Biochemist: Which surface does this minibinder cover on its target, a SnoaL-like domain-containing protein from Actinomycetes?

The target sequence is: MPRSPRDVLAAYHRAILALSADDLADLYAPDGVHEFPFLTPGRPDRYRGREEIRAGYRASWGARTPVRLQEIHDVAVFDGADPEIVVGLWRATARFAPDAAPITLSGLLILRVRDGLVVHAYDYLDFLGAFHASGRLPDLLGFLGAPAGGSG

The 71-residue starting binder is: MTRREVVDRRIDALREVAAGPDDPSGRAARNLLYVIYAFRGLGFDEDNPQFLSLFERNLDEFERAAAARRR

Structure prediction before any mutation:
Amino acid sequence: MPRSPRDVLAAYHRAILALSADDLADLYAPDGVHEFPFLTPGRPDRYRGREEIRAGYRASWGARTPVRLQEIHDVAVFDGADPEIVVGLWRATARFAPDAAPITLSGLLILRVRDGLVVHAYDYLDFLGAFHASGRLPDLLGFLGAPAGGSG
Amino acid sequence: MTRREVVDRRIDALREVAAGPDDPSGRAARNLLYVIYAFRGLGFDEDNPQFLSLFERNLDEFERAAAARRR
Repeated sequence: MPRSPRDVLAAYHRAILALSADDLADLYAPDGVHEFPFLTPGRPDRYRGREEIRAGYRASWGARTPVRLQEIHDVAVFDGADPEIVVGLWRATARFAPDAAPITLSGLLILRVRDGLVVHAYDYLDFLGAFHASGRLPDLLGFLGAPAGGSG
Repeated sequence: MTRREVVDRRIDALREVAAGPDDPSGRAARNLLYVIYAFRGLGFDEDNPQFLSLFERNLDEFERAAAARRR
């Protein structure tokens, strides 16, 4: 029996928790699409195909970063009117540096699942919310903007 | 060495400063690293030229400030 969309969503979260580009990519059909609907600098609007997904996440997660995800879960899951669709309102706890306090990440993941594999993912991340909740929004704004004469 | 690889080496140097004493340079390095790590952990593609430019601008600013402190 092919995995249900809800089972695939659970497997998706396990792959993210492990920061495993291979485990994540293997959830997709060979021509599956991973889309980033919110445009941000330095990110393509999508990866087209399992191998592009694998390469993209290997590049991101293989940069010798000490990032750790401690936990991820869905605070709500919705089934679509189309039985291929599942939507997860997810929350995760992460550390982005060894000595940093844990922060909460939130997002929305829409998966279209066919024959137990993801054929299309819509990946909505609350990036600004993560920096706001951590008290790091000024650091983000400084990074994105022109250098300002700040106190030393 | 690619543009991304040069940025990665500059980030490695930043990590060395961040691991040092809790002084203004070390604090600045840790704050900049937090943002860099957040972007990397969230899966952003550092090969995009506009994104690499953001990293480079911030590293340039940090390095210039560090050089000024040595005077």

Structural biologist: The site takes in the helices near the target's C-terminus, including F131, R136, D139 and F143, and the loops around G42, R64 and F96. Every structure and binding outcome here is predicted by computation, and none is measured.

Biochemist: The first step edits the binder from Y to F at position 34. What happens?

Structural biologist: Predicted binding is improved, and this becomes the best design so far. The starting binder cannot be placed reliably, whereas F34, on helix 2, lies against the target's F96, I103, F131 and R136. That patch is largely nonpolar, but without a trustworthy starting structure, the effect of removing the hydroxyl is hard to explain.

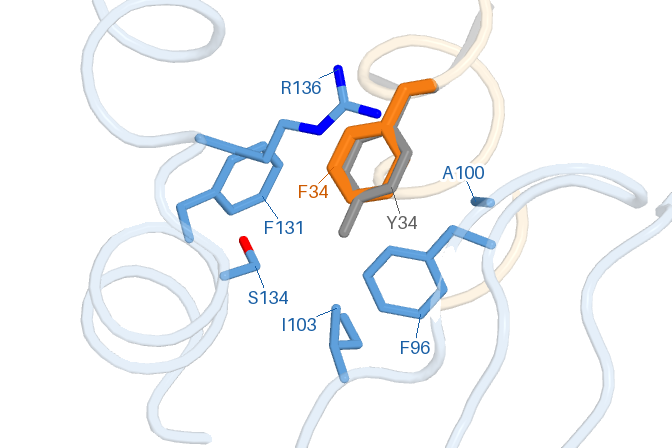
Y to F at position 34, with the old side chain gray, the new one orange, and target residues including F96, I103, F131 and R136 blue. Only one of the repeated predictions is pictured each time, with dashes for its possible hydrogen bonds; the text goes by what most predictions agree on, which may be fewer bonds.

Biochemist: What about R to L at position 40?

Structural biologist: It gives a better predicted binder and is kept. Either side chain on helix 2 only grazes the target's S60, so local contacts don't explain the gain. Elsewhere, the binder's I36 now meets the target's F143.

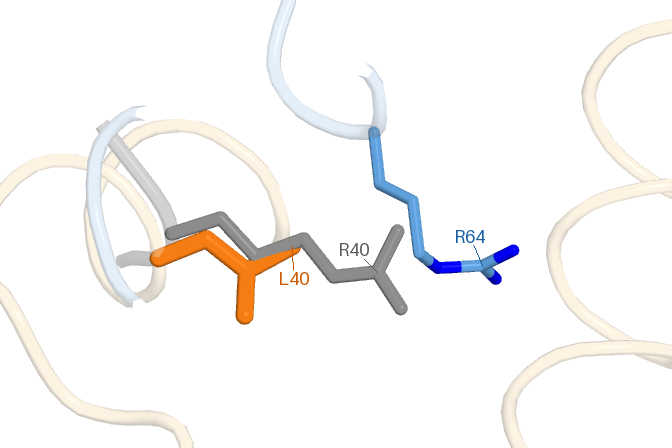
R to L at position 40, shown with the target's R64.

Biochemist: And L to Y at position 54?

Structural biologist: That scores far below the best design so far, so leucine stays. L54, on helix 3, rests against the target's F143 and L144. With tyrosine there is no reliable placement of the binder, perhaps because the larger ring doesn't fit this arrangement.

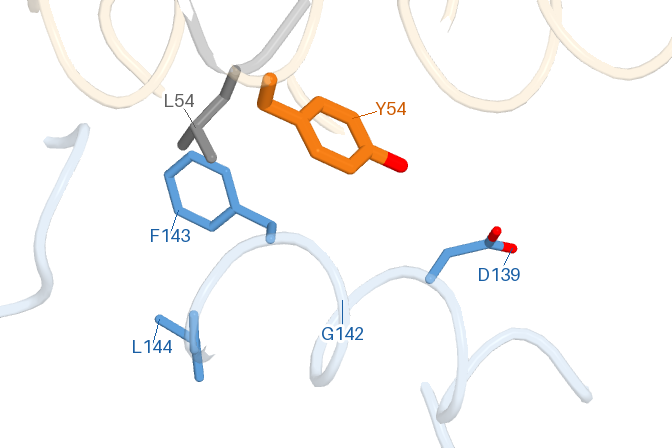
L to Y at position 54, with the target's D139, G142, F143 and L144.

Biochemist: Next come F to V at position 34, F to V at position 51 and L to Y at position 54, together.

Structural biologist: The combination improves predicted binding, and all three carry forward. The binder shifts on the target. V34 touches the target's F96 and A97, giving up A100, F131 and R136. On helix 3, V51 keeps the contact with target G42 and adds F143, while Y54 lies against G142 and F143 and hydrogen-bonds to the backbone of D139. The binder's F39 also gains the target's F131 and D139, though its N31, L32 and V35 lose contacts. The smaller valines may allow a placement that accommodates tyrosine, so an edit's value can depend on its neighbours.

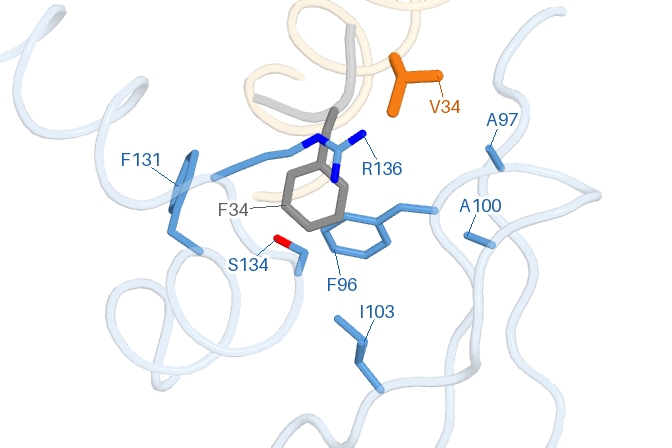
F to V at position 34, with target residues including F96, A97, F131 and R136.

Biochemist: How do V to Y at position 34 and A to L at position 38 fare?

Structural biologist: They score above the best design so far, and both are kept. Y34 adds the target's A100, S134 and R136 to valine's contacts. One helical turn along, A38 touches only the target's F96, while L38 also reaches F131 and R136. On helix 1, the binder's D8 gains a salt bridge to target R64, although its R4 brings a like charge close. Fuller packing around F96 plausibly helps, but neither edit can be credited alone.

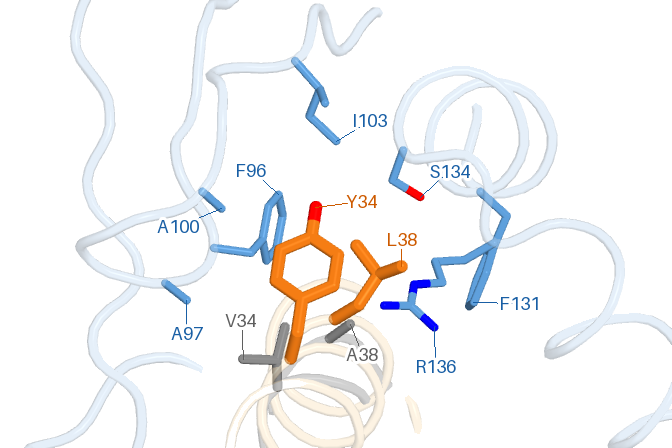
V to Y at position 34 and A to L at position 38, with target residues including F96, F131, S134 and R136.

Biochemist: What about N to R at position 31, V to D at position 35 and Y to V at position 54?

Structural biologist: Predicted binding is reduced, and none is retained. Position 31 still hydrogen-bonds to the target's R136, now through its backbone. V35 sits against the target's R136 and D139; aspartate there forms a salt bridge with the first but approaches the negative charge of the second. V54 keeps target F143 while losing G142 and the hydrogen bonds to D139. Repulsion, loss of the ring, or both could be responsible.

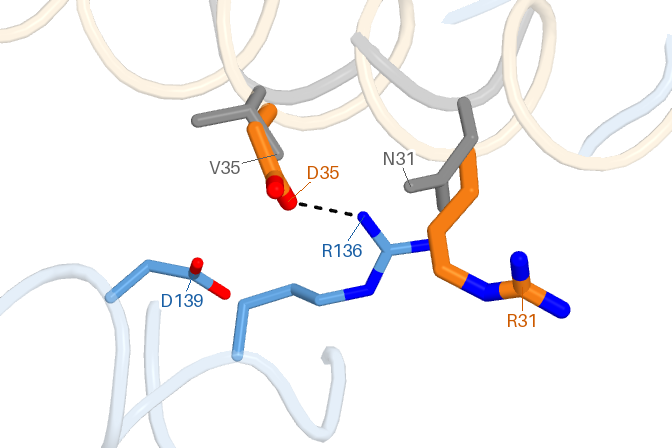
V to D at position 35 and N to R at position 31, with the target's R136 and D139.

Biochemist: And Y to F at position 54 alone?

Structural biologist: Predicted binding is essentially unchanged, so tyrosine stays. Phenylalanine cannot make the hydroxyl's hydrogen bonds to the target's D139, but it sits against D139 and F143. That suggests the ring matters more than the hydroxyl.

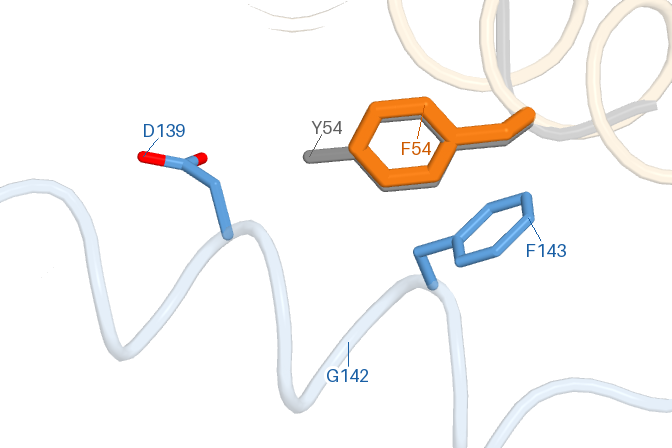
Y to F at position 54, with the target's D139, G142 and F143.

Biochemist: What does N to S at position 31 do?

Structural biologist: It scores about level, and asparagine remains. Both small polar residues hydrogen-bond from helix 2 to the target's R136, serine through its backbone as well, which may make them interchangeable. The binder's F39 loses contact with target D139 at no evident cost.

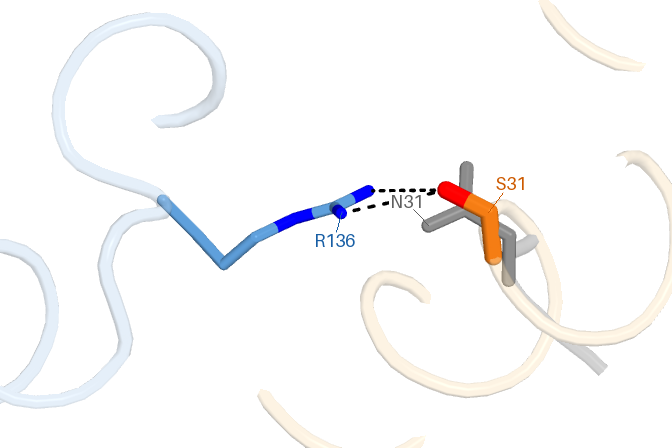
N to S at position 31, with the target's R136.

Biochemist: The next step pairs L to V at position 42 with N to R at position 58.

Structural biologist: This is a better predicted binder and becomes the best design so far. At the end of helix 2, V42 keeps its backbone hydrogen bond to the target's R43 and its contacts with F96 and L125, trading A130 and F131 for F127. On helix 3, N58 has no stable partner, whereas R58 forms a salt bridge with target D139. The binder's F39 gains target L140, while its F44 and Q50 lose contacts. The charge pairing is an appealing explanation, but its effect isn't isolated.

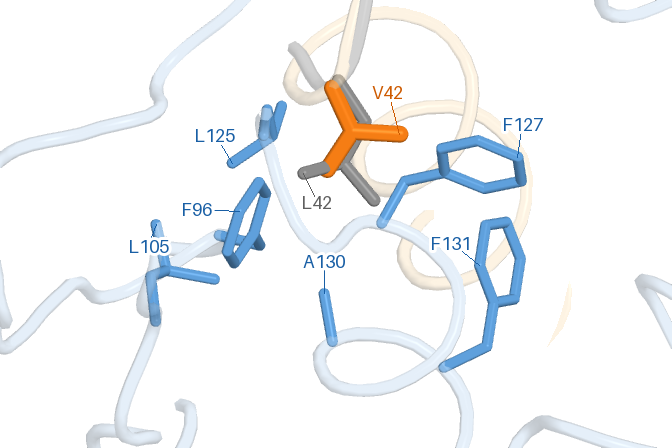
L to V at position 42, with target residues including F96, L125, F127 and F131.

Biochemist: How about L to K at position 38?

Structural biologist: It is a poorer predicted binder, so leucine stays. Lysine still touches the target's F96 and F131 and adds hydrogen bonds to S134 and the backbone of A130, but loses R136. Those bonds probably don't repay the cost of putting a positive charge among aromatic rings and near an arginine.

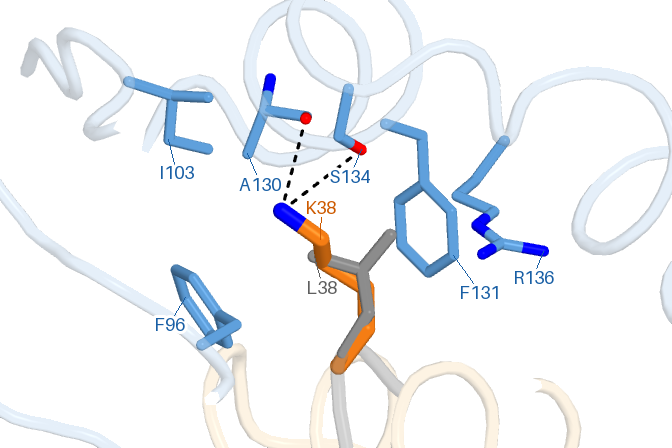
L to K at position 38, with target residues including F96, A130, F131 and S134.

Biochemist: With the binder's R58 now present, what does Y to F at position 54 do?

Structural biologist: Predicted binding again holds steady, and tyrosine is retained. F54 lies against the target's D139, G142 and F143 without bonding to the D139 backbone, further suggesting that the hydroxyl is dispensable.

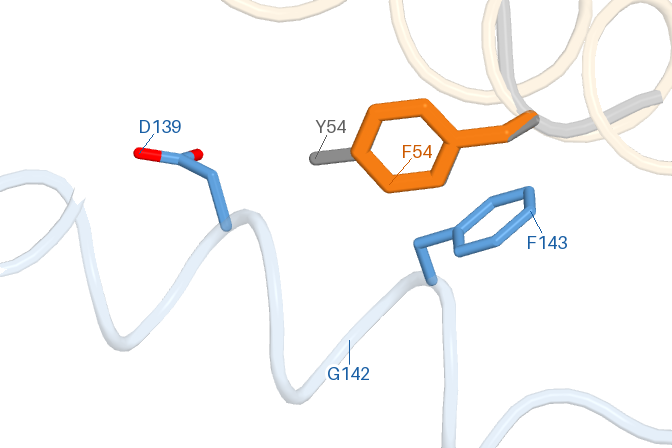
Y to F at position 54, beside the target's D139, G142 and F143.

Biochemist: And L to Y at position 38 with Y to N at position 54?

Structural biologist: Predicted binding is greatly reduced, and both are dropped. Y38 keeps leucine's partners and adds hydrogen bonds to the target's S134 and the backbone of A130 and F131. However, the binder's Y34 loses target F96, A100 and S134, and N54 retains only F143. Crowding at 38 and the missing ring at 54 could each contribute.

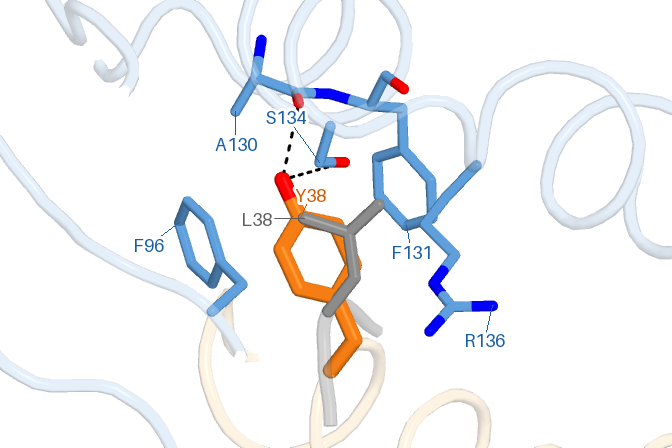
L to Y at position 38, with the target's F96, A130, F131, S134 and R136.

Biochemist: What comes of V to M at position 42?

Structural biologist: It scores about the same, so valine stays. Methionine preserves valine's contacts and extends to the target's L105, A130 and F131. This hydrophobic pocket seems to accept a longer side chain without rewarding it.

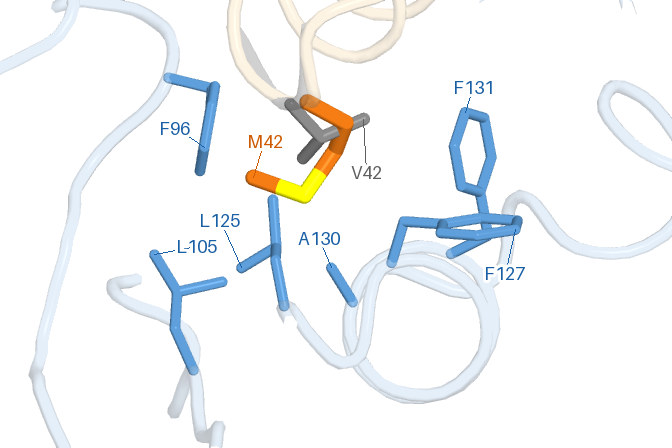
V to M at position 42, with target residues including F96, L105, L125 and F127.

Biochemist: And Y to F at position 37?

Structural biologist: There is no real change in predicted binding, and the edit isn't kept. On helix 2, tyrosine touches the target's P66 and A97, and phenylalanine touches T65 and P66. Either ring covers the proline, so the hydroxyl appears to add little.

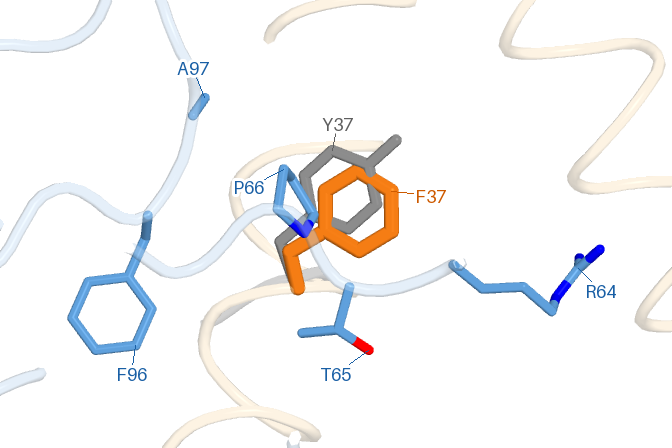
Y to F at position 37, with target residues including T65, P66 and A97.

Biochemist: What about L to Y at position 38 with G to I at position 41?

Structural biologist: That is a far poorer predicted binder, and neither edit carries forward. G41, on helix 2, only brushes the target's T65 and F96, while isoleucine reaches L19, W61 and V67. Y38 adds target I103 and S134, but the binder's Y34 loses A100, S134 and R136. Both designs with Y38 disturb Y34, hinting that the rings compete for room, though isoleucine may also contribute.

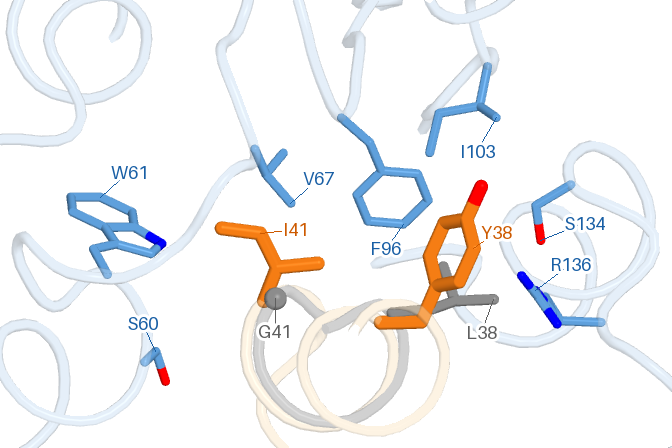
L to Y at position 38 and G to I at position 41, with target residues including W61, V67, F96 and I103.

Biochemist: How does Q to R at position 50 compare?

Structural biologist: It is on a par with the best design so far, which keeps glutamine. Both residues touch the target's F143 from helix 3. Arginine adds P41 and hydrogen bonds to the backbone of L144 and A146, but bonds so near the target's possibly flexible end may be worth little.

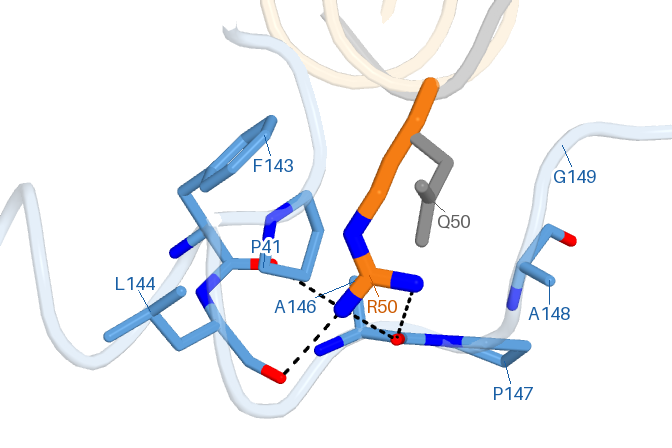
Q to R at position 50, with target residues including P41, F143, L144 and A146.

Biochemist: Next, Y to F at position 34 with L to K at position 38?

Structural biologist: The pair scores far below the best design so far and is set aside. F34 keeps tyrosine's partners and adds the target's A97. K38 again sits against target F96 and F131, bonds to the A130 backbone and loses R136. Lysine is unfavorable on its own, but the contacts don't clearly explain the larger drop here.

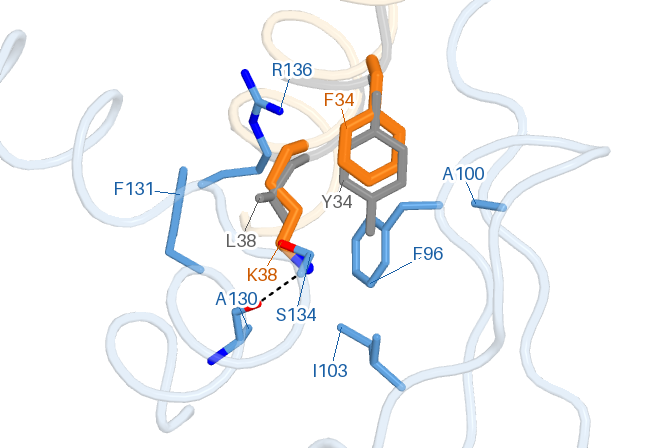
Y to F at position 34 and L to K at position 38, with target residues including F96, A130, F131 and R136.

Biochemist: What does G to N at position 41 give?

Structural biologist: Predicted binding is about unchanged, and glycine remains. Where glycine makes little contact, asparagine touches the target's V67 and hydrogen-bonds to T65 and the S60 backbone. Meanwhile the binder's V35 loses target R136 and its V42 loses F96, so gains and losses may cancel.

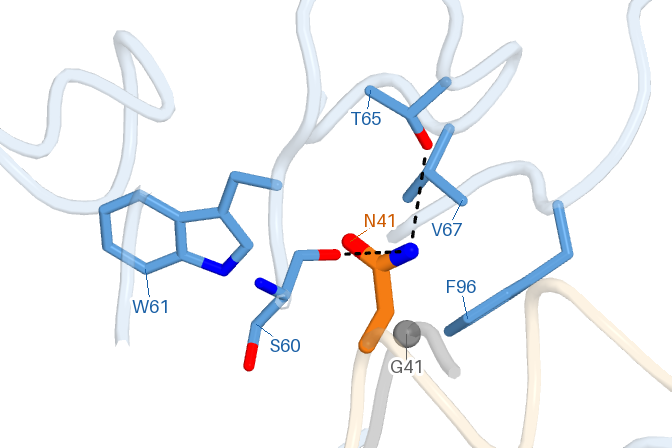
G to N at position 41, with target residues including S60, T65 and V67.

Biochemist: And L to F at position 38 with N to L at position 48?

Structural biologist: Together they reduce predicted binding, so neither is kept. F38 adds the target's A130 and S134, and L48, in the loop before helix 3, extends from target G42 to R43 and P44. But the binder's Y34 moves from F96 and A100 toward P66 and P98, and its N31 loses the hydrogen bond to R136. A ring at 38 may again displace its neighbour, though the edits can't be separated.

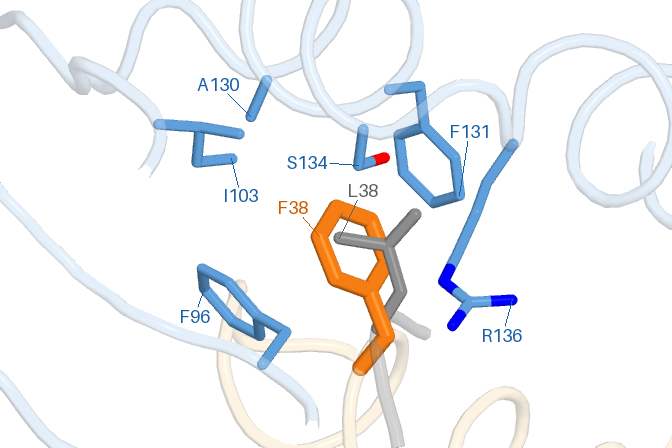
L to F at position 38, with target residues including F96, A130, F131 and S134.

Biochemist: Which design ranks best overall?

Structural biologist: The one from step nine, a far better predicted binder than the start. It carries A to L at position 38, R to L at position 40, L to V at position 42, F to V at position 51, L to Y at position 54 and N to R at position 58, and its interface is modelled with confidence.

Its sequence is: MTRREVVDRRIDALREVAAGPDDPSGRAARNLLYVIYLFLGVGFDEDNPQVLSYFERRLDEFERAAAARRR

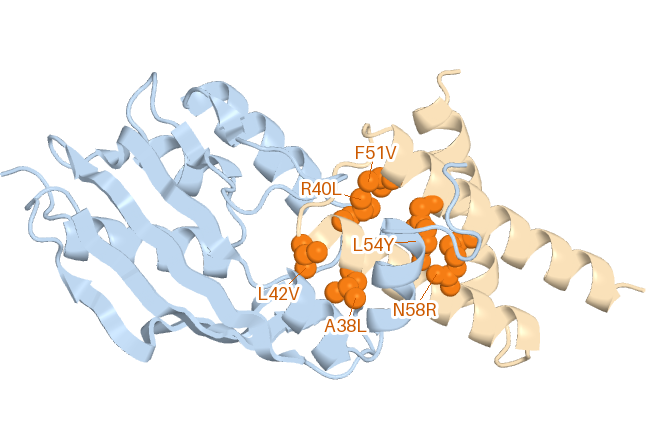
The whole final complex, with the target pale blue, the binder pale orange and side chains that differ from the start as orange spheres.

Biochemist: So what does this target want from a binder?

Structural biologist: The predictions favor a nonpolar face on helix 2, with Y34, L38, F39 and valine or methionine at 42 covering the target's F96, F127, F131 and L140. In the following loop, the binder's F44 reaches target F127 and F143, and its D45 pairs backbone to backbone with G42. On helix 3, they favor V51 and either tyrosine or phenylalanine at 54 against the target's F143, though tyrosine is accommodated only once the binder shifts. Polar partners complete the modelled interface: binder R58 with target D139, D12 with R64, and asparagine or serine at 31 with R136.

They disfavor lysine at 38. Aromatic rings at 38, aspartate at 35, isoleucine at 41 and valine or asparagine at 54 are also suspect, though seen only alongside other edits. Extra hydrogen bonds from 41 or 50 bring no predicted gain, so the priority is nonpolar side chains that fit the target's aromatic patches without crowding one another.